# A minibinder for a polymer-forming cytoskeletal protein

Our target is a polymer-forming cytoskeletal protein from the FCB group of bacteria: MARRSIHPYRGRPATSSGDRRVVALSAESIHAESATVIGQGSSMVGTLEVGHIVHVEGSFRGTLRTPARLDVGEEGLVEAERLEVGEAIVRGRVSGHLQATRTIHFTATAAFRGSVHTPRLVIEEGARLDVTDAPEEEAVTEDEAPAG

We start from this 91-residue minibinder: SSAREFWRRLRELPPDGEETLPADGWPDAINEALRERERMRREGIRNSVELEAERNRATLIMEYPDGRRYEGTAVREGDRWRLRKRRLPPR

Modelled complex:
């Protein structure tokens, strides 16, 4: 049974981790990689179009487009009619038509419902996949996406 | 379609066997891979799958409940898949 586990840890997170990344230690490594994070406990509904990595640890519903990577954490939930990404790593729950230009990777904890389109697919042992038909009709042959 | 037959034949191919099948299209193979993968899970066969369209290659690792393990590979050559299977060492 889902259970809410908020325990009040107020005032803790603001420290430190803002920029953990180690950008290169050279003097010219200026651009920290951008990321959009829908954090645990957060919920977003709408259209998200960004040029960088998206991490979903909370809930997203709608349409998502990024040429970069979509990471759905173990507790993340994505419900979309269409996800258009460069790569996807799915450890949590995703439903919809997931289209990637490079790779879709379902890890062992993934739960997916829908259909996929990608030139490279990796499915780890344990992933649960319930495939449904793509939104367009099945009579369609490949277009330019597949490398036939 | 040939995609459904592809996964069934790769799964049922005897060790050290080879077989060829028509290769009609990659998208059908992908969603059929997901379906066959789930069917194997329901039968107690643990498995992992990797499909690489740009390398014309598919790999299926299967582990049966009694511990037997197999690797099935498929390589696309033109309009046909060449399937091969081999036994893996136990874990």
């Amino acid at each position: 049974m889902a259970r809410r586990s908020i325990h009040p840890y107020r005032g803790r997170p603001a420290t430190s981790s803002g920029d953990r990344r180690v950008v290169a230690l050279s003097a010219e490594s200026i651009h920290a990689e951008s990321a959009t994070v829908i954090g645990q406990g957060s919920s977003m509904v709408g259209t998200l179009e960004v040029g960088h990595i998206v991490h979903v640890e909370g809930s997203f519903r709608g349409t998502l487009r990024t040429p970069a990577r979509l990471d759905v954490g173990e507790e993340g939930l994505v419900e979309a009619e269409r996800l258009e990404v460069g790569e996807a790593i799915v450890r949590g729950r995703v439903s919809g038509h997931l289209q990637a230009t490079r790779t879709i990777h379902f890890t062992a904890t993934a739960a997916f419902r829908g259909s996929v389109h990608t030139p490279r697919l990796v499915i780890e042992e344990g992933a649960r996949l319930d495939v449904t038909d793509a939104p367009e009709e099945e009579a369609v042959t490949e277009d330019e996406a597949p490398a036939g | 379609s040939s995609a459904r037959e592809f996964w069934r034949r790769l799964r049922e191919l005897p060790p050290d066997g080879e077989e060829t099948l028509p290769a009609d299209g990659w998208p059908d193979a992908i969603n059929e891979a997901l379906r066959e993968r789930e069917r194997m899970r329901r039968e107690g066969i643990r498995n992992s799958v990797e499909l690489e369209a740009e390398r014309n290659r598919a790999t299926l690792i299967m582990e049966y409940p009694d511990g037997r393990r197999y690797e099935g590979t498929a390589v696309r050559e033109g309009d046909r898949w060449r399937l091969r299977k081999r036994r893996l060492p136990p874990r």

The site is a stretch of target strands and loops with a hydrophobic patch, including V116, L121, I123, L129 and V131, and the charged residues R120, E124 and E125 nearby. The binder lays its second helix across the patch and pairs its second strand with the target's backbone from P119 to I123. Every residue we meet numbered above 100 is the target's, and the rest are the binder's.

All structures and effects on binding here are computed predictions, and none has been measured. We compare each mutant with the baseline, the best design up to that point.

## The paired strand and the start of the helix

We begin in the strand with L51S. L51 shares a backbone hydrogen bond with the target's L121 and rests its side chain on the same residue. In silico, the mutant is about level with the baseline, so we keep leucine. Serine holds the backbone bond but loses the packing, while the binder's I30 picks up a contact with L121, which may compensate.

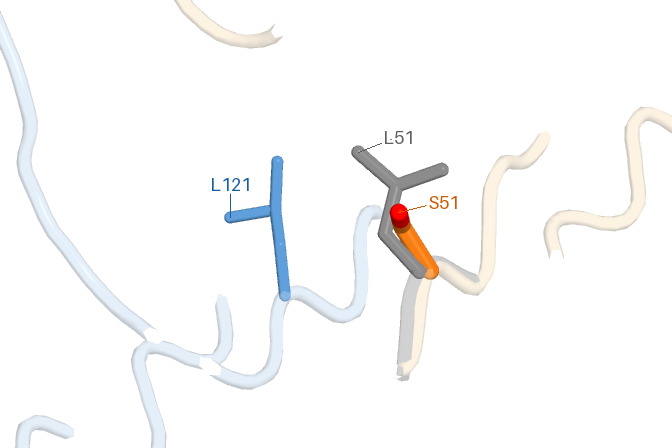
L51S beside the target's L121, with the old side chain in gray, the new one in orange and target residues in blue. Only one of the repeated predictions is pictured each time, with dashes for its possible hydrogen bonds; the text goes by what most predictions agree on, which may be fewer bonds.

G25A adds a methyl group in the loop before the helix, where glycine has no lasting contact with the target. Predicted binding hardly moves, and glycine stays. Alanine finds no partner either.

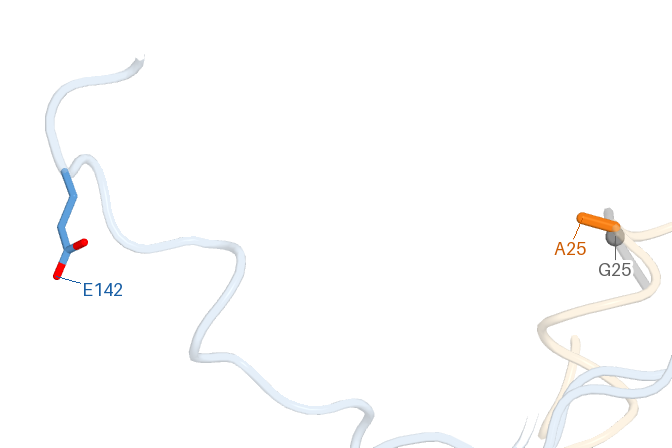
G25A, shown with the target's E142.

Now take L51P, at the leucine that pairs with and leans on L121. This is a large predicted loss, and the binder no longer has a reliable placement on the target. Proline lacks an amide hydrogen and fits poorly in a strand. Since serine is tolerated, the backbone probably matters more here than leucine's bulk.

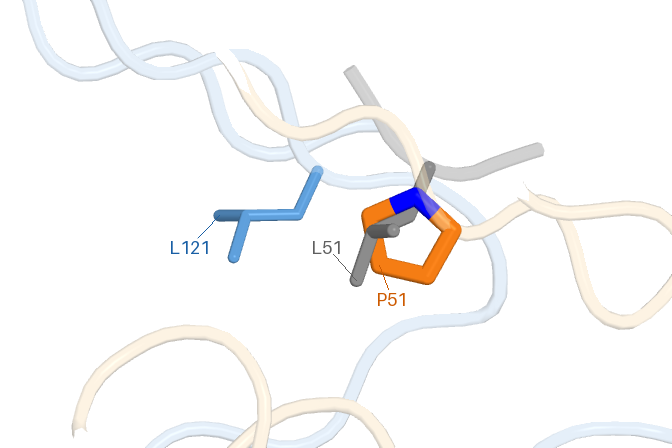
L51P beside the target's L121.

P27E puts an acid near the start of the helix, where proline only grazes the target's H117. The result is essentially a tie, and we leave the baseline alone. Glutamate forms no steady contact, so its charge seems to go unused.

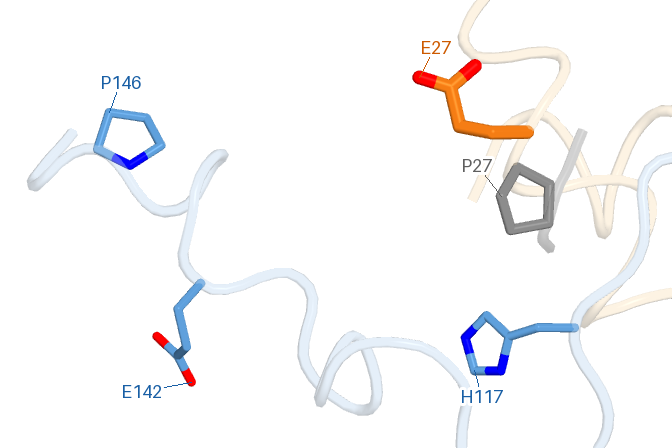
P27E with the target's H117, E142 and P146.

## The charged residues along the strand

N47R replaces a strand asparagine that just brushes the target's E124 and E125. The mutant underperforms badly in silico, with no dependable bound arrangement. We might expect arginine to suit those acids, and the contacts do not explain why it fares so poorly.

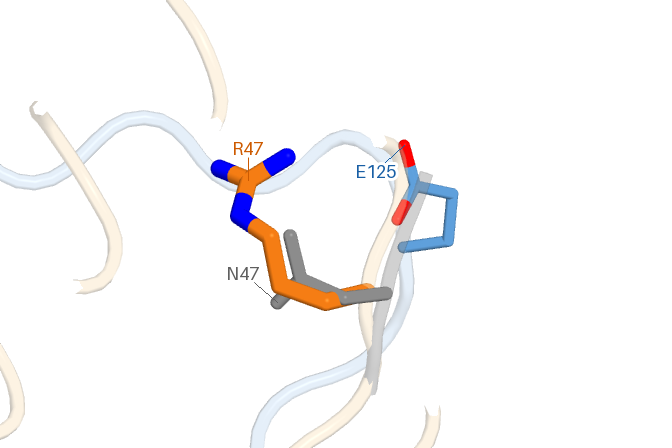
N47R near the target's E125.

Farther along the strand comes E52L. The glutamate lies against the target's R120 and forms a salt bridge with it. We see a large predicted loss, and where the binder sits becomes uncertain. The likely reason is that leucine offers the arginine no opposite charge.

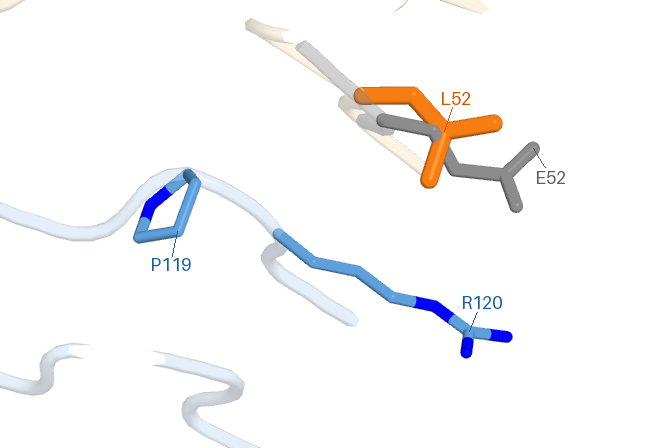
E52L with the target's P119 and R120.

What about S48R? This strand serine sits against the target's E124. The mutant outperforms the baseline in silico, and we carry it forward. Arginine keeps the contact and adds a salt bridge to E124, plausibly the source of the gain. Elsewhere, the binder's N47 gains a backbone hydrogen bond with E125, and E54 meets P119. Compare this with N47R: neighboring side chains in a strand point to opposite faces, which may be why the same residue fares so differently.

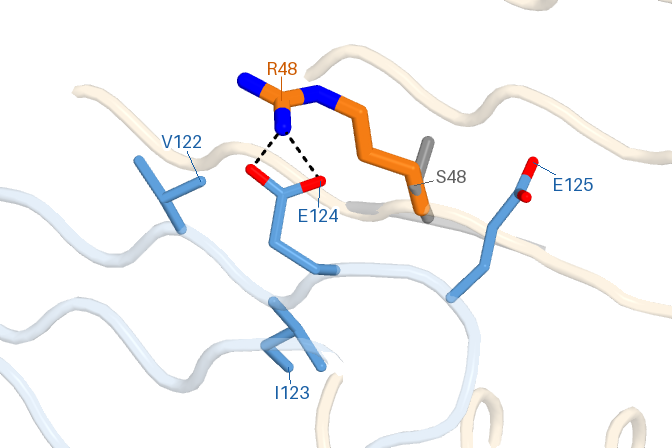
S48R with the target's V122, I123, E124 and E125.

R91K changes the binder's C-terminal residue, an arginine salt-bridged to the target's E125. It brings a predicted loss, so arginine remains. Lysine carries the same charge but makes no stable contact, suggesting that the bridge needs arginine's longer reach or its broad guanidinium group.

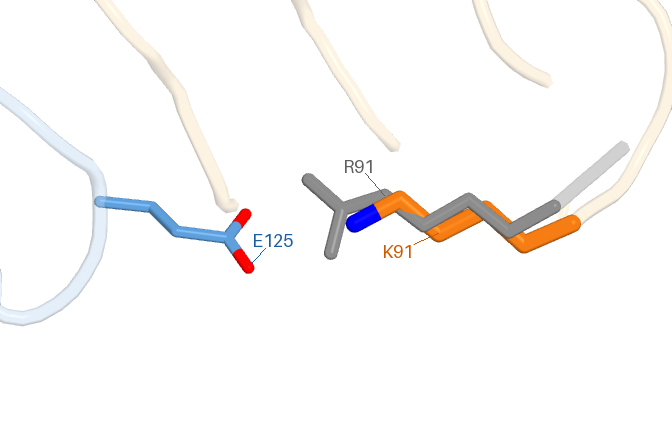
R91K near the target's E125.

E52D shortens the acid that touches and salt-bridges R120 by one methylene. Here we get a predicted gain, and D52 joins R48 in the baseline. Aspartate keeps both interactions, while a few contacts elsewhere lapse, including the N47 backbone bond. The contacts alone do not account for the gain, though a shorter side chain may give up less freedom in forming the bridge. Together with E52L, this points to a need for negative charge here.

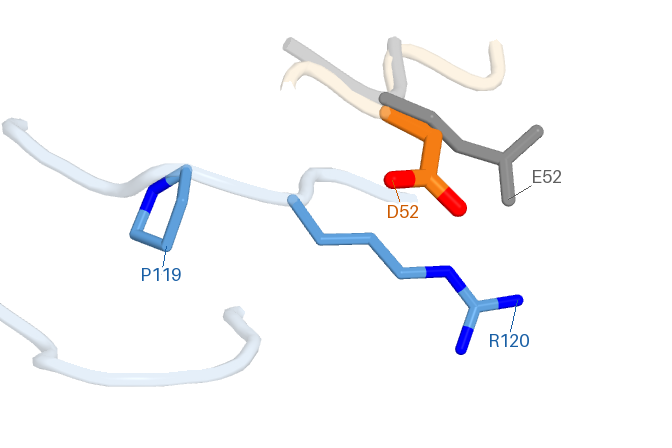
E52D with the target's P119 and R120.

## The helix and the neighboring strand

G25D+P27Q makes two replacements around the start of the helix, where neither old residue has a steady hold on the target in this baseline. The pair outperforms in silico, and both are carried forward. D25 makes no lasting contact, but Q27 hydrogen-bonds to the backbone of the target's V116 and T118 and lies against H117. The binder's W26 also gains a hydrogen bond to the P119 backbone, while N31 and L51 lose some packing. Glutamine looks like the active partner, but this mutant alone cannot separate the two.

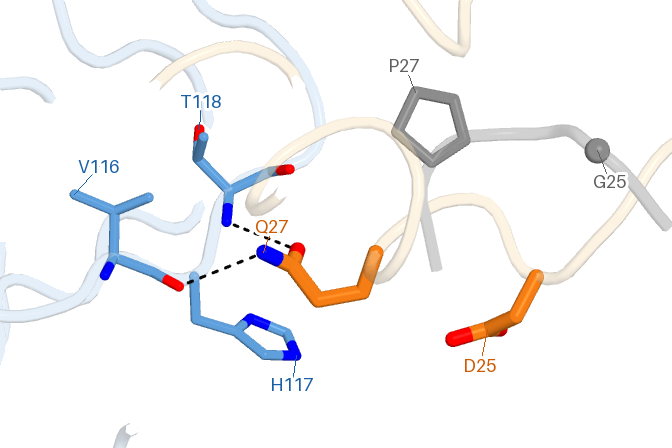
G25D+P27Q with the target's V116, H117 and T118, the old binder laid onto the new pose.

Farther down the helix is E38Y. The glutamate touches the target's L129 and hydrogen-bonds to its backbone. We find no real predicted change and retain E38. Tyrosine trades those interactions for packing against V131, while the binder's L34 loses touch with V131 and R37 reaches E125. The exchanges may roughly cancel.

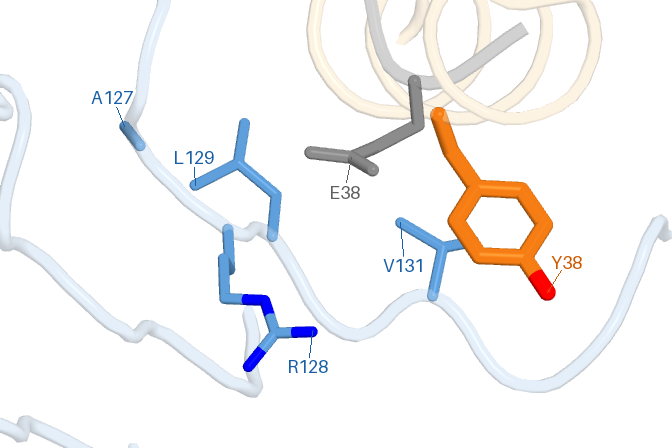
E38Y with the target's A127, R128, L129 and V131.

Q27P leaves D25 in place and restores proline where glutamine touches H117 and bonds to the V116 and T118 backbone. This mutant underperforms in silico, so Q27 stays. Proline merely skims H117, and the bond from W26 to P119 disappears too. That isolates a contribution from glutamine. Its amide can donate hydrogen bonds to backbone carbonyls, which may explain why it helps where proline and the earlier glutamate do not.

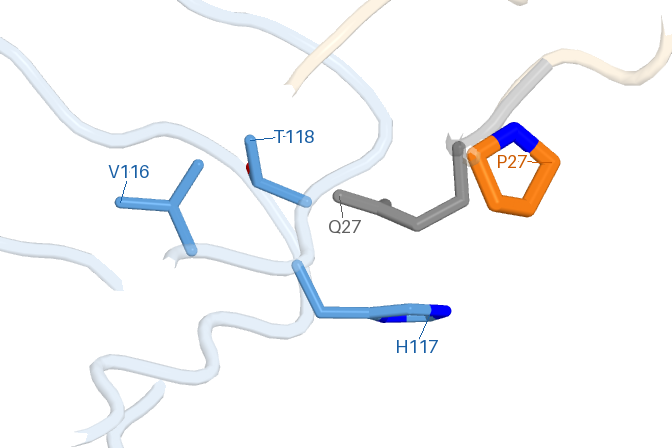
Q27P with the target's V116, H117 and T118.

R35S trims a helix arginine that rests on the target's V131 and forms a salt bridge with D133. Mutant and baseline come out about even, and the baseline stands. Serine scarcely reaches V131 and makes no bridge, so this charge pair appears to contribute little.

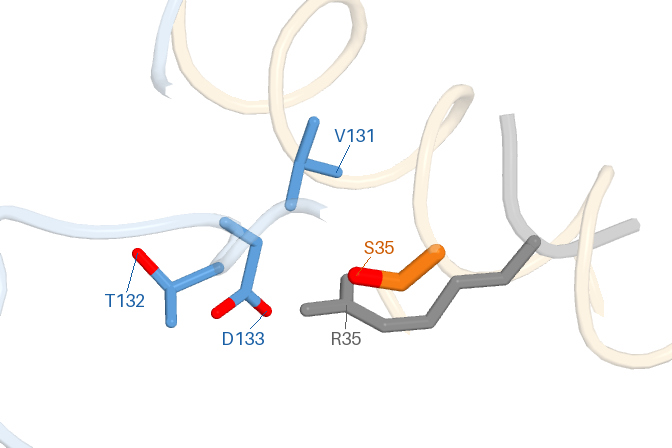
R35S with the target's V131, T132 and D133.

In the strand, consider R46K+L51E. R46 lies against E125 and salt-bridges it, while L51 now contributes its backbone bond with L121. The predicted loss is large, and we keep neither replacement. K46 still touches E125 but loses the bridge, and E51 preserves the backbone bond. The missing bridge could be responsible, as could the cost of placing a charge beside the hydrophobic L121. We cannot divide the effect between them.

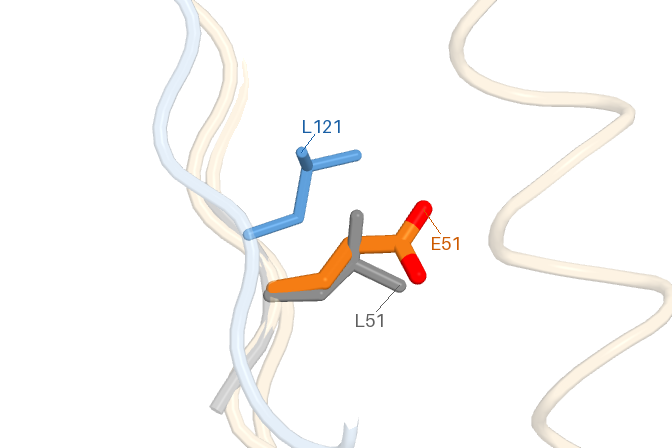
The L51E replacement beside the target's L121.

R37A removes most of a helix side chain that lies on the target's I123 and hydrogen-bonds to the backbone of E124 and A127. The outcome is a predicted gain, and this becomes our baseline. Alanine gives up those bonds but still touches I123, and the backbone bond between N47 and E125 returns. Perhaps the small, helix-favoring residue lets the target's loop settle against the binder's strand.

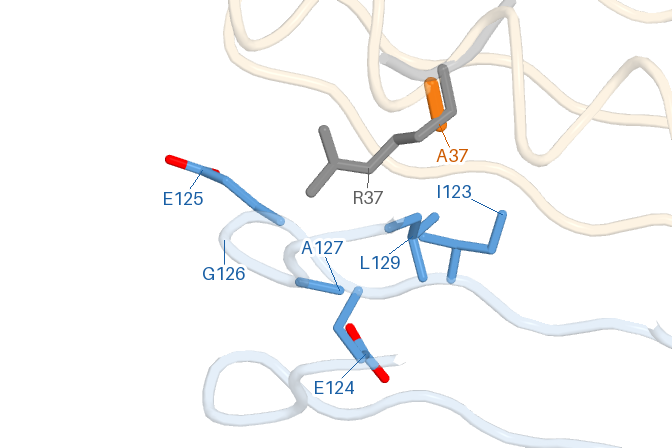
R37A with the target's I123 through A127, and L129.

With W26H, we change a helix residue that hydrogen-bonds to the backbone of the target's P119. The prediction is much the same, and tryptophan stays. Histidine also bonds to P119, so the larger ring seems unnecessary for that job.

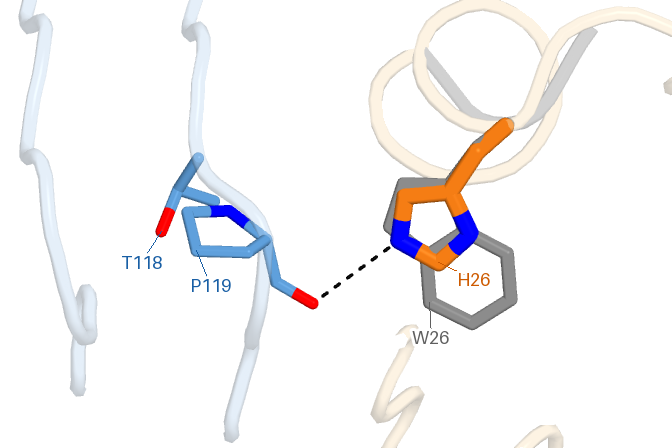
W26H with the target's T118 and P119, the old binder laid onto the new pose.

E50W puts a large aromatic on the strand, where glutamate salt-bridges R120 and touches V122. In silico it is a draw, so we keep E50. Tryptophan maintains the V122 contact and loses the bridge. One reading is that D52 already gives R120 the partner it needs.

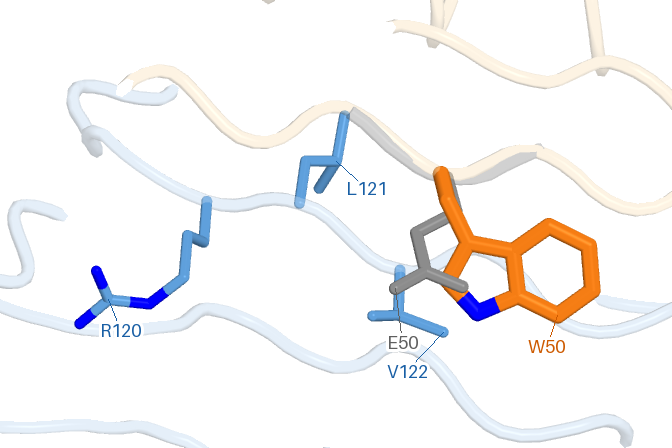
E50W with the target's R120, L121 and V122.

R35Q revisits the helix arginine, which in this baseline contacts only V131. We see neither a clear predicted gain nor a loss, and the baseline holds. Glutamine touches V131 as well. As with serine, the positive charge seems dispensable.

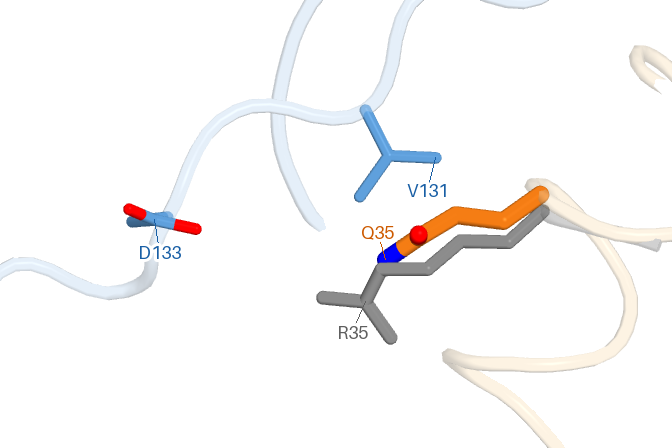
R35Q with the target's V131 and D133.

A33L enlarges a helix alanine that lies just within reach of the target's L121 and I123. The mutant underperforms by a wide margin in silico, and alanine is retained. Leucine itself only grazes L121, while its neighbors lose contacts: I30 with L121, L34 with F112, and A37 with I123. The extra bulk probably props the helix away from the hydrophobic patch.

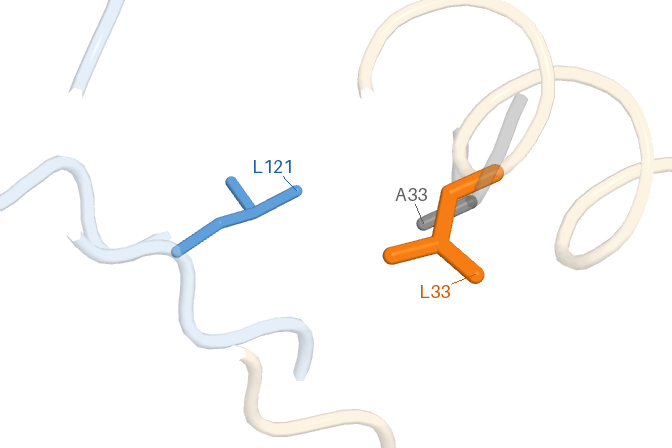
A33L beside the target's L121.

## The whole interface

The best design of the series carries G25D+P27Q+R37A+S48R+E52D. It far outperforms the starting design in silico, and its interface is predicted with confidence.

Here is its sequence: SSAREFWRRLRELPPDGEETLPADDWQDAINEALREAERMRREGIRNRVELDAERNRATLIMEYPDGRRYEGTAVREGDRWRLRKRRLPPR

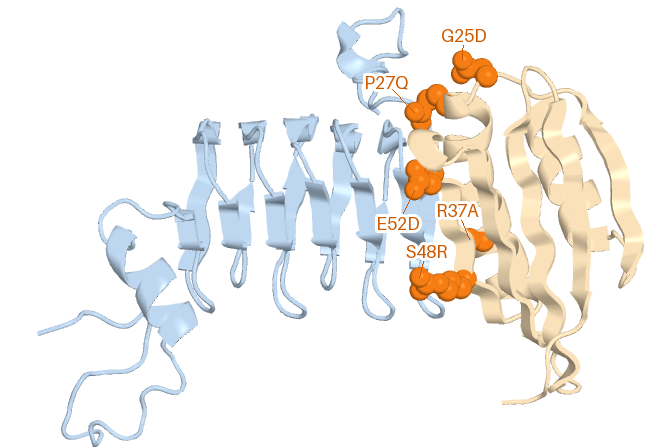
The final complex, with the target in pale blue, the binder in pale orange and the side chains that differ from the start as orange spheres.

So what does this target want from a binder? The predictions favor an unbroken strand whose backbone, at binder positions 47, 49, 51 and 53, pairs with the target's E125, I123, L121 and P119, respectively. Along it they favor complementary charges: an acid at 52, preferably aspartate, for R120, arginine at 48 for E124, and arginine at 91 for E125. R46 also bridges to E125, though we never see it replaced alone.

On the helix, the modelled interface uses the hydrophobic I30 and L34 to cover the target's patch. Around them, the predictions favor small alanines at 33 and 37, and glutamine at 27 to hydrogen-bond with the target's backbone. Positions 25, 26, 35, 38 and 50 are more forgiving, at least for the replacements we have seen.

The predictions argue against proline at 51, leucine at 33 or 52, arginine at 47, lysine at 91, and lysine at 46 combined with glutamate at 51. Overall, they favor a binder that keeps its strand paired, places each charge within reach of its partner, and leaves the helix room to lie close to the target.